Interviewer: The target is a pentapeptide repeat-containing protein from an unclassified Microcoleus: MSTLTLASTDLSGSVLIGARISNSNFRKANLTNTNLDGADLRFSDLRDANLSNANLRNANMDGASLDRASMAGTTMSDGRKNQ

The starting binder is an antibody Fv, numbered sequentially along each chain: VH: DVQLQESGPSLVKPSQTLSLTCSVTGDSISIKVWSWIRKFPGNRLEYMGYVTSRGYTGYNPSLKSRISITRDTSKNQYYLDLNSVTTEDTATYYCANYDGVYWGQGTLVTVSA VL: DIVLTQSPATLSVTPGNSVSLSCRASQSIDDKLHWYQQKSHESPRLLIKYASTLLSGIPSRFSGSGSGTDFTLSINSVETEDFGMYFCQQRLEQVGTFGGGTKLEIK

Backbone model:
């Protein structure tokens, strides 16, 4: 499951609770409205991804690249909503 | 702002363990990934390894049997232990954040009889 | 193991001229290459991440290009403060290796 290539993929609305998606390429992926609660995103490339309104509660984001990712309305790993 | 500072001995004898401390201010070590890098005489850089926000480590395969990176979150410090050193381990040792944006000033460690 | 080969090992230049430094990877690393500068008695300084993204505060005379296996750091109109070592690092792996470096020195 780790080390996936999902660049530019439309994953909007997906339920990915606890998903093991470390070291994965999500560049430019549409992750809007996804449920990533508890997901393992360590060392994943999320550059230019759209995480608007995604749920990242308890997600592990160690070493992840988030440059230019959209995060409006995203629930952060600590449970706070991003504006 | 984040500041990192290496400390430890400047001289270590062959076969001993090289032990260094990185003291971090301006950020908590428990929420980020932290690295050790060294520069040999002759200006070659080697990435040694990292420790994650949850305490997991990743090591350069060339050092795997000799390296240990640990941390003490109560002191906001993380550590390098390099076992069984030889003169070829003489280098300037740096601590840095994983992204490579913040670096300590470096500490020269000489391994000599 | 991913090997990064930097060339030339030493590059002599007169200030005001432009230079290009090469980093070649032994296998494709996509755009996952960082460039660092290290001047004498200083720690490394990240200049460019992901082959072409200039960090904030780095002068615009620095630029990076390339993907796959061949990467270039370019310095337009070299200034005296630019002399020193330049290193590339692959970031495809979690434990990313460095190239051997290029020394940029005054001609």
């Amino acid at each position: 499951m780790s080390t996936l290539t999902l660049a530019s993929t439309d994953l909007s609305g997906s339920v990915l609770i606890g998903a093991r998606i470390s070291n994965s390429n999500f560049r430019k992926a549409n992750l809007t409205n996804t449920n990533l609660d508890g997901a393992d995103l360590r060392f994943s490339d999320l550059r230019d991804a759209n995480l608007s309104n995604a749920n990242l509660r308890n997600a592990n984001m160690d070493g992840a690249s988030l440059d230019r990712a959209s995060m409006a309305g995203t629930t952060m790993s600590d449970g706070r909503k991003n504006q | 702002d984040v500041q990192l500072q290496e400390s430890g001995p400047s001289l270590v004898k062959p076969s001993q363990t090289l032990s260094l401390t990185c003291s971090v201010t301006g950020d908590s070590i428990s929420i980020k990934v932290w690295s050790w890098i060294r520069k040999f005489p002759g200006n070659r850089l080697e990435y040694m390894g990292y420790v994650t926000s949850r305490g997991y480590t990743g090591y350069n395969p060339s050092l795997k049997s000799r390296i240990s990176i640990t941390r003490d979150t109560s002191k906001n410090q993380y550590y390098l232990d390099l076992n069984s050193v030889t003169t070829e381990d003489t280098a300037t040792y740096y601590c840095a954040n994983y992204d490579g944006v913040y670096w300590g000033q470096g500490t020269l460690v000489t391994v000599s009889a | 193991d991913i090997v990064l080969t930097q060339s030339p090992a030493t590059l002599s230049v007169t200030p005001g001229n432009s230079v290009s430094l090469s980093c070649r990877a032994s296998q494709s690393i996509d755009d996952k290459l960082h460039w660092y500068q290290q001047k004498s008695h200083e720690s490394p300084r990240l200049l460019i991440k992901y082959a072409s993204t200039l960090l904030s505060g780095i002068p615009s005379r620095f630029s990076g290009s390339g993907s796959g296996t061949d990467f270039t750091l370019s310095i337009n109109s070299v200034e005296t403060e630019d002399f020193g070592m330049y290193f590339c690092q692959q970031r495809l792996e979690q434990v990313g290796t460095f190239g051997g470096g290029t020394k940029l020195e005054i001609k």

How does it sit?

Designer: Every structure and binding outcome here is predicted, and none is measured. It sits on the target's loops, with VH Tyr50, VH Tyr98 and VL Gln94 around target Phe43, and VH Val33 and Ser53 against target Asp62. VL Asp31 forms salt bridges with target Arg27 and Arg47, while VL Lys32 and Lys49 pair with target Asp45 and Asp67 respectively.

Interviewer: Do VH S53K and VL Y50H together leave predicted affinity intact?

Designer: VH Ser53 hydrogen-bonds to target Asp62 through backbone and side chain; VL Tyr50 lies against target Arg47 and hydrogen-bonds to Ser65. No, predicted affinity drops sharply. No reliable pose emerges, and the two effects can't be separated.

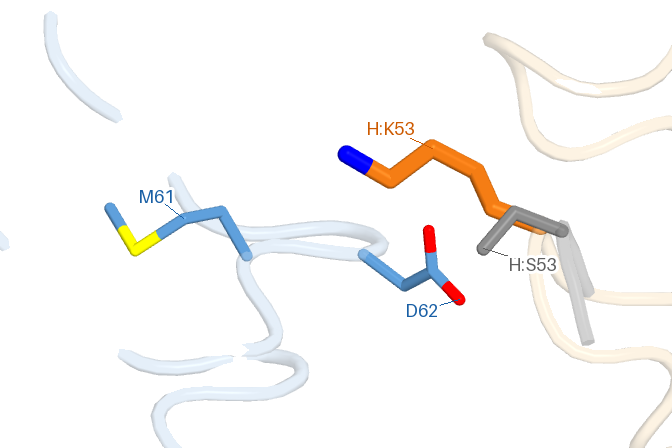
VH S53K overlaid on the baseline pose near target Met61 and Asp62, with the old side chain gray, the new one orange and target residues blue. Dashes in these pictures mark polar contacts in a single prediction; the description keeps to bonds found in a majority of the models.

Interviewer: Can VL Y50V alone out-bind the baseline in the predictions?

Designer: It replaces that same tyrosine beside target Arg47 and Ser65. No, it falls far short, with no dependable predicted pose. Valine probably lacks both the broad face to cover arginine and a polar group to reach serine.

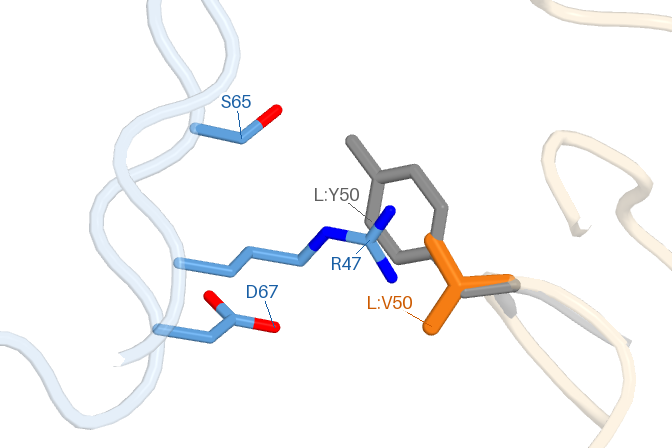
VL Y50V overlaid on the baseline pose near target Arg47, Ser65 and Asp67.

Interviewer: Tell me plainly whether VH Y98V helps or harms modelled binding.

Designer: VH Tyr98, in CDR-H3, rests against target Phe43 and Gly63. It harms modelled binding greatly. The pose becomes uncertain; valine is probably too short to span that patch.

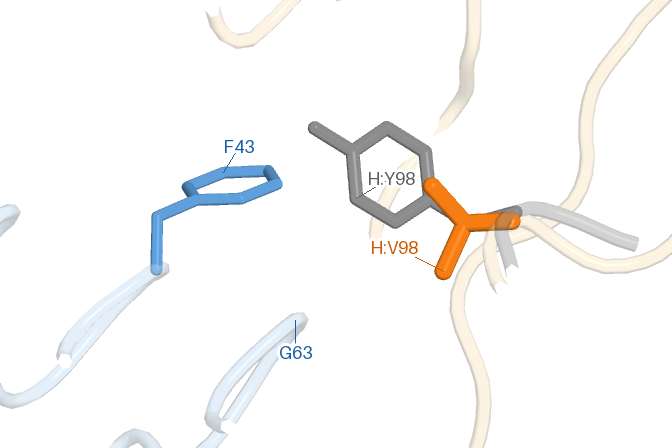
VH Y98V beside target Phe43 and Gly63.

Interviewer: How does VH Y98N with VL Y50V compare with the baseline?

Designer: These tyrosines cover target Phe43 and Arg47 respectively. Predicted affinity falls far short, and no convincing pose forms. VL Y50V is already damaging alone, so this says little about asparagine.

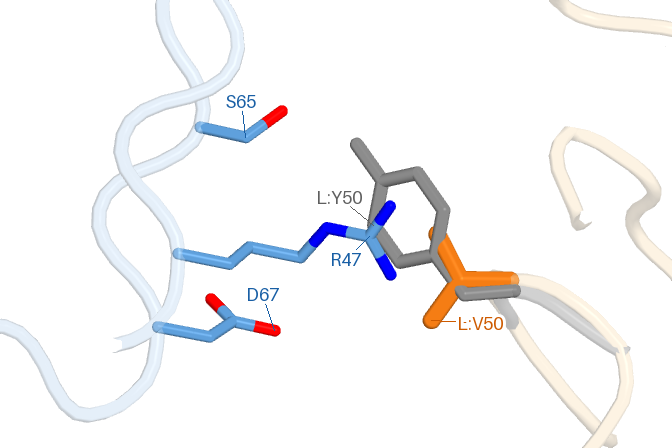
VL Y50V superimposed on the baseline pose beside target Arg47, Ser65 and Asp67.

Interviewer: Does computed affinity survive VH S53H with VL Q94D?

Designer: VH Ser53 holds target Asp62; VL Gln94, in CDR-L3, hydrogen-bonds to target Asn23 and touches Phe43. No, computed affinity drops steeply. Histidine may crowd its site, or aspartate may lack reach, but there is no trustworthy pose to check.

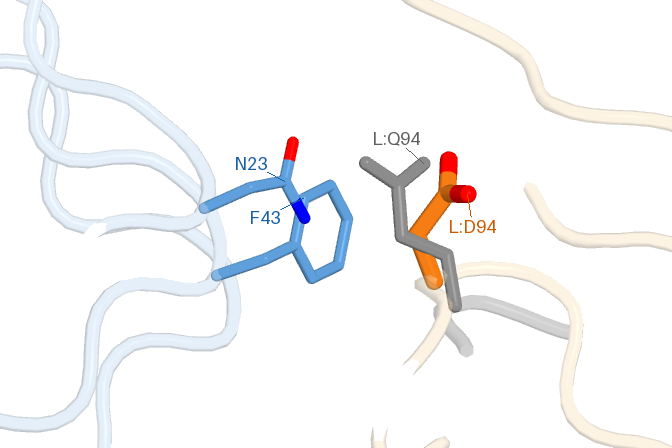
VL Q94D beside target Asn23 and Phe43.

Interviewer: Can VH Y98F with VL Y50S beat the baseline?

Designer: The VH tyrosine meets target Phe43 and Gly63, the VL one target Arg47 and Ser65. No, predicted binding falls far short, with the pose unresolved. Phenylalanine keeps its ring, so I suspect the serine, though this trial doesn't isolate it.

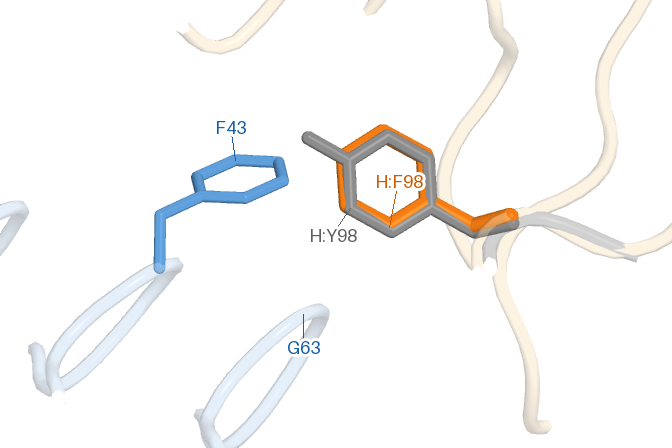
VH Y98F overlaid on the baseline pose near target Phe43 and Gly63.

Interviewer: Does VH R54A with VL Q94A help or harm?

Designer: VH Arg54 leans on target Asn60, and VL Gln94 meets target Asn23 and Phe43. The pair harms predicted binding badly. No clear pose remains, perhaps because alanines cannot reach those partners.

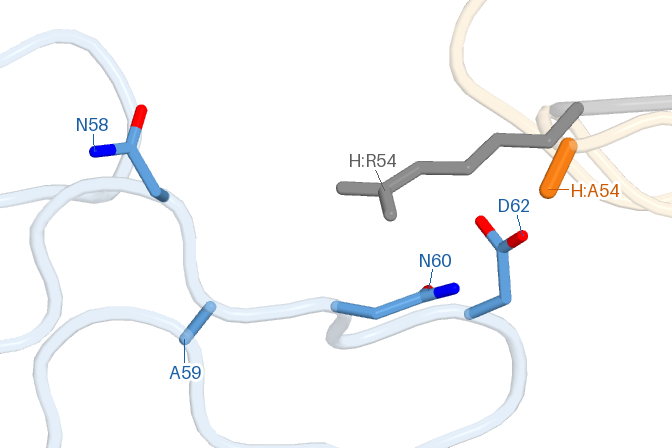
VH R54A overlaid on the baseline pose near target Asn58, Ala59, Asn60 and Asp62.

Interviewer: How does VH S53I compare on its own?

Designer: This CDR-H2 serine hydrogen-bonds to target Asp62. The variant falls far below the baseline in expected affinity and can't be placed reliably. Isoleucine removes the hydroxyl and probably pushes a greasy branch against the carboxylate.

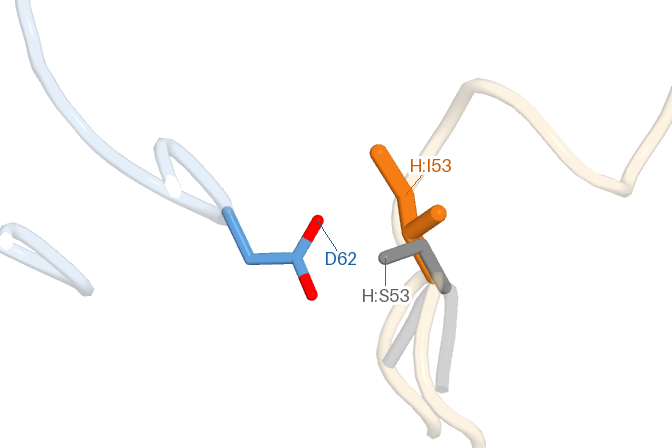
VH S53I overlaid on the baseline pose near target Asp62.

Interviewer: Do VH V33A and VH R54N preserve predicted affinity?

Designer: VH Val33 touches target Asp62, and VH Arg54 target Asn60. No, predicted affinity drops heavily. The pose is unreliable; shortening either side chain could cost packing.

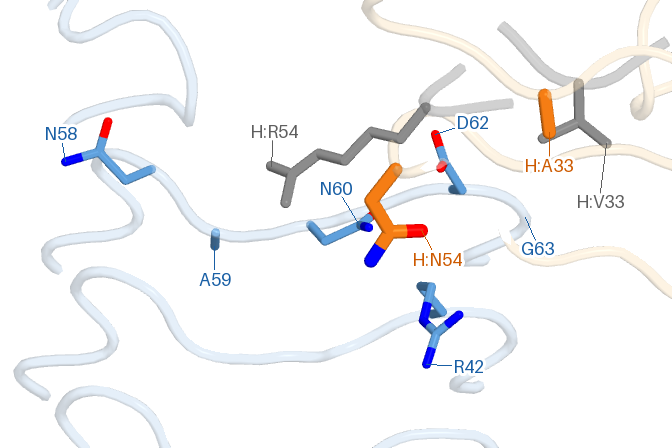
VH R54N and V33A near target Asn58, Asn60 and Asp62.

Interviewer: Can VH Y50T with VL K32Y outdo the baseline?

Designer: VH Tyr50 flanks target Phe43, and VL Lys32 pairs with target Asp45. No, it roughly ties in predicted binding, so the starting design remains the baseline. VH Thr50 makes no steady contact, but VH Val33 and Thr52 now meet target Phe43. VL Tyr32 touches and hydrogen-bonds to target Asp45, VL Tyr50 adds packing against target Ser65, and VL Gln94 loses its bond to target Asn23. Gains and losses seem to cancel.

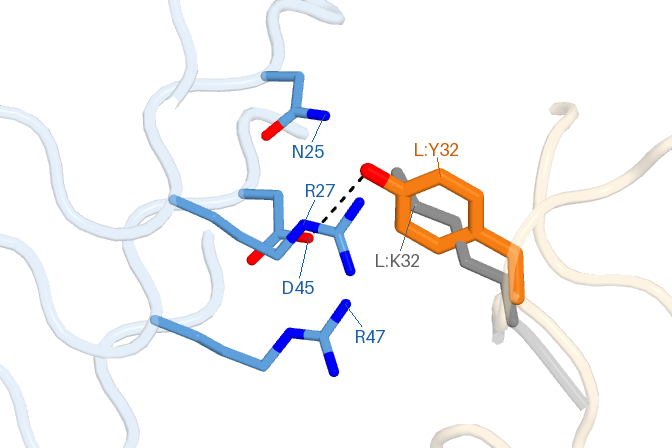
VL K32Y near target Asn25, Arg27, Asp45 and Arg47.

Interviewer: Plainly, does VL Y50W with VL Q94E help or harm?

Designer: VL Tyr50 meets target Arg47 and Ser65; VL Gln94 meets target Asn23 and Phe43. The pair helps predicted binding, and both replacements enter the baseline. VL Trp50 covers target Arg47 and Ser65 and hydrogen-bonds to Asp67 instead of Ser65. VL Glu94 keeps the glutamine's contacts. The indole's broader face and NH donor may explain the gain, but neither replacement is tested alone.

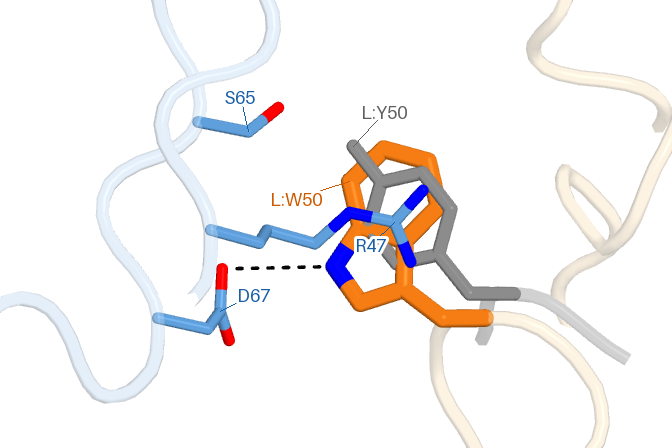
VL Y50W beside target Arg47, Ser65 and Asp67.

Interviewer: How does VH I31M with VH T52G compare with that baseline?

Designer: VH Ile31 grazes target Asp62, while VH Thr52 presses against it. The variant outperforms the baseline in modelled affinity, and both replacements carry forward. VH Met31 only brushes target Asp62 and Ser77, and VH Gly52 scarcely reaches target Asp62. These contacts don't explain the gain.

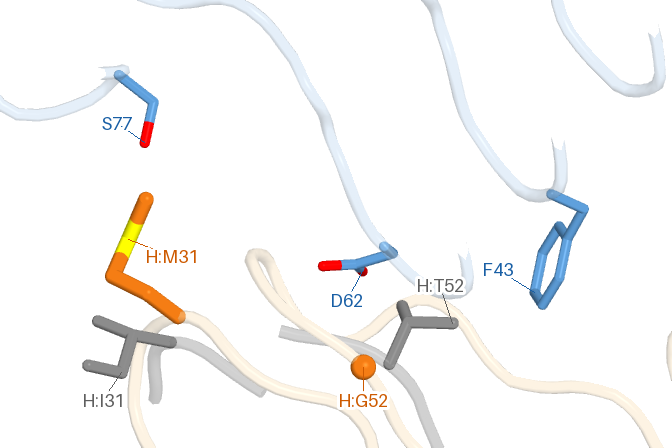
VH T52G and I31M near target Phe43, Asp62 and Ser77.

Interviewer: Do VH S53H and VL E94W leave expected affinity intact?

Designer: VH Ser53 still bonds to target Asp62, and VL Glu94 lies against target Phe43. No, expected affinity plunges, leaving no credible pose. Either larger side chain might crowd the interface, although every trial replacing VH Ser53 so far fares badly.

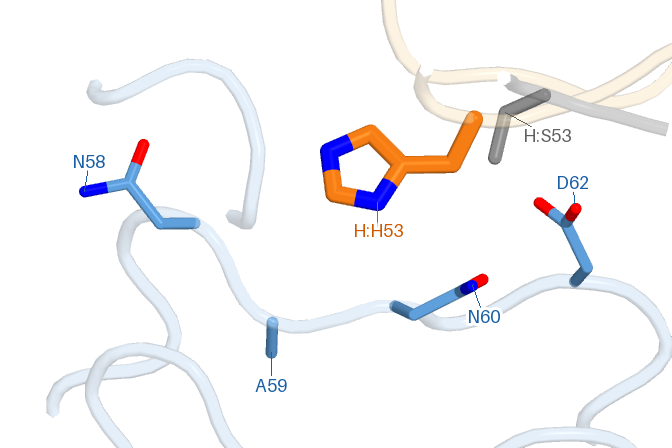
VH S53H near target Asn58, Ala59, Asn60 and Asp62.

Interviewer: Can VH G52Y with VH Y56D surpass the baseline?

Designer: VH Gly52 skims target Asp62, and VH Tyr56 rests on target Arg42. No, computed binding falls far short, without a settled pose. An acid near arginine seems reasonable, so tyrosine's bulk is my suspect, but aspartate could also be too short.

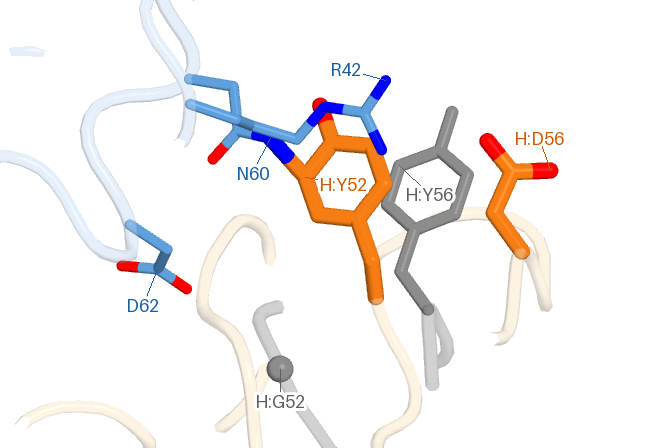
VH G52Y and Y56D near target Arg42, Asn60 and Asp62.

Interviewer: Tell me whether VH G52R alone helps or harms.

Designer: The glycine has only that faint contact with target Asp62. The replacement harms predicted binding. VH Arg52 forms a salt bridge with target Asp62 and touches Arg42 and Phe43, bringing two positive charges close. VH Arg54 also loses its hold on target Asn60 and the Asn58 backbone. Repulsion and displacement probably outweigh the new bridge.

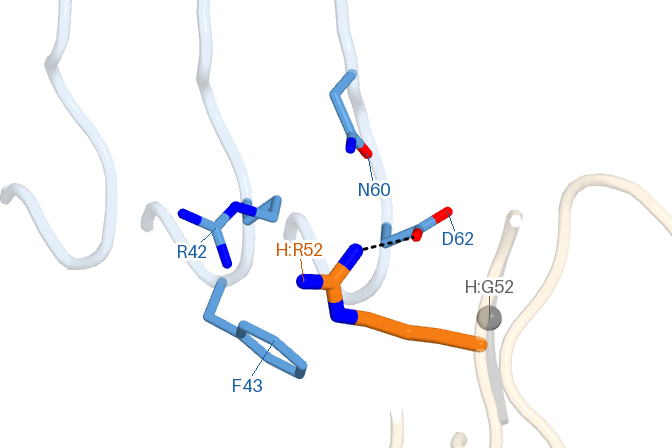
VH G52R among target Arg42, Phe43, Asn60 and Asp62.

Interviewer: How does VH Y56W with VL D30Y compare?

Designer: VH Tyr56 lies on target Arg42, and VL Asp30 forms a salt bridge with target Arg27. It falls short of the baseline in predicted affinity. VH Trp56 only grazes target Arg42 and Asn60, and VL Tyr30 finds no lasting partner. Those losses likely outweigh a new hydrogen bond from VH Arg54 to the target's Ala59 backbone.

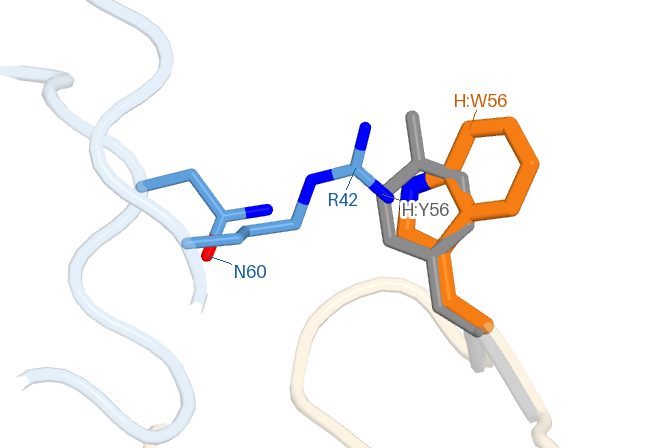
VH Y56W beside target Arg42 and Asn60.

Interviewer: Does VH Y56E leave modelled affinity intact?

Designer: It replaces the same ring resting on target Arg42. Modelled affinity actually increases, and the replacement is kept. VH Glu56 forms a salt bridge with target Arg42, and VH Arg54 gains the bond to the target's Ala59 backbone. That bond also appears in the preceding, poorer variant, so charge pairing is the likelier cause.

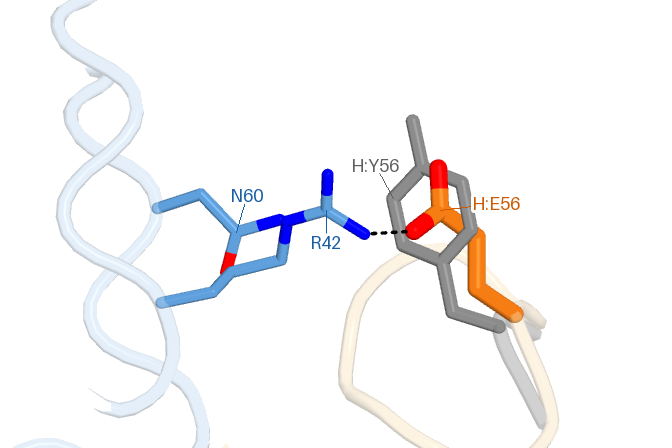
VH Y56E beside target Arg42 and Asn60.

Interviewer: Which design is best overall?

Designer: The one carrying VH I31M, T52G and Y56E with VL Y50W and Q94E. Its predicted binding is far better than the starting design's, and its interface is confidently modelled: VH: DVQLQESGPSLVKPSQTLSLTCSVTGDSISMKVWSWIRKFPGNRLEYMGYVGSRGETGYNPSLKSRISITRDTSKNQYYLDLNSVTTEDTATYYCANYDGVYWGQGTLVTVSA VL: DIVLTQSPATLSVTPGNSVSLSCRASQSIDDKLHWYQQKSHESPRLLIKWASTLLSGIPSRFSGSGSGTDFTLSINSVETEDFGMYFCQQRLEEVGTFGGGTKLEIK

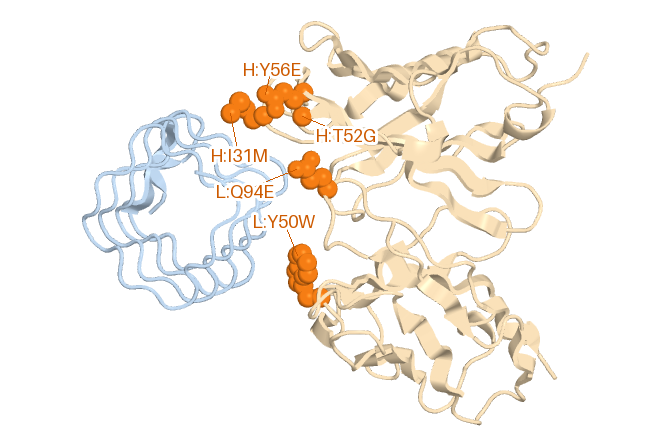
The final complex, with the target pale blue, the binder pale orange and side chains that differ from the start as orange spheres.

Interviewer: What does this target want from a binder?

Designer: The predictions favor aromatic packing surrounded by matched charges. They favor tyrosine at VH 98 over target Phe43 and Gly63, and a large aromatic with a hydrogen-bond donor at VL 50 over target Arg47. Target Asp62 suits a small hydroxyl-bearing serine at VH 53, with VH Val33 alongside and VH Arg54 reaching target Asn58 through Asn60.

The favored design puts acids at VH 56, VL 30 and VL 31 opposite the target's arginines, and lysines at VL 32 and 49 opposite its aspartates. Glutamine or glutamate fits VL 94. VH Tyr50 and VL Lys32 look more negotiable, at least when replaced together.

The predictions argue against shrinking VH 98 or VL 50, adding bulk at VH 52 or 53, and placing positive charge beside target Arg42.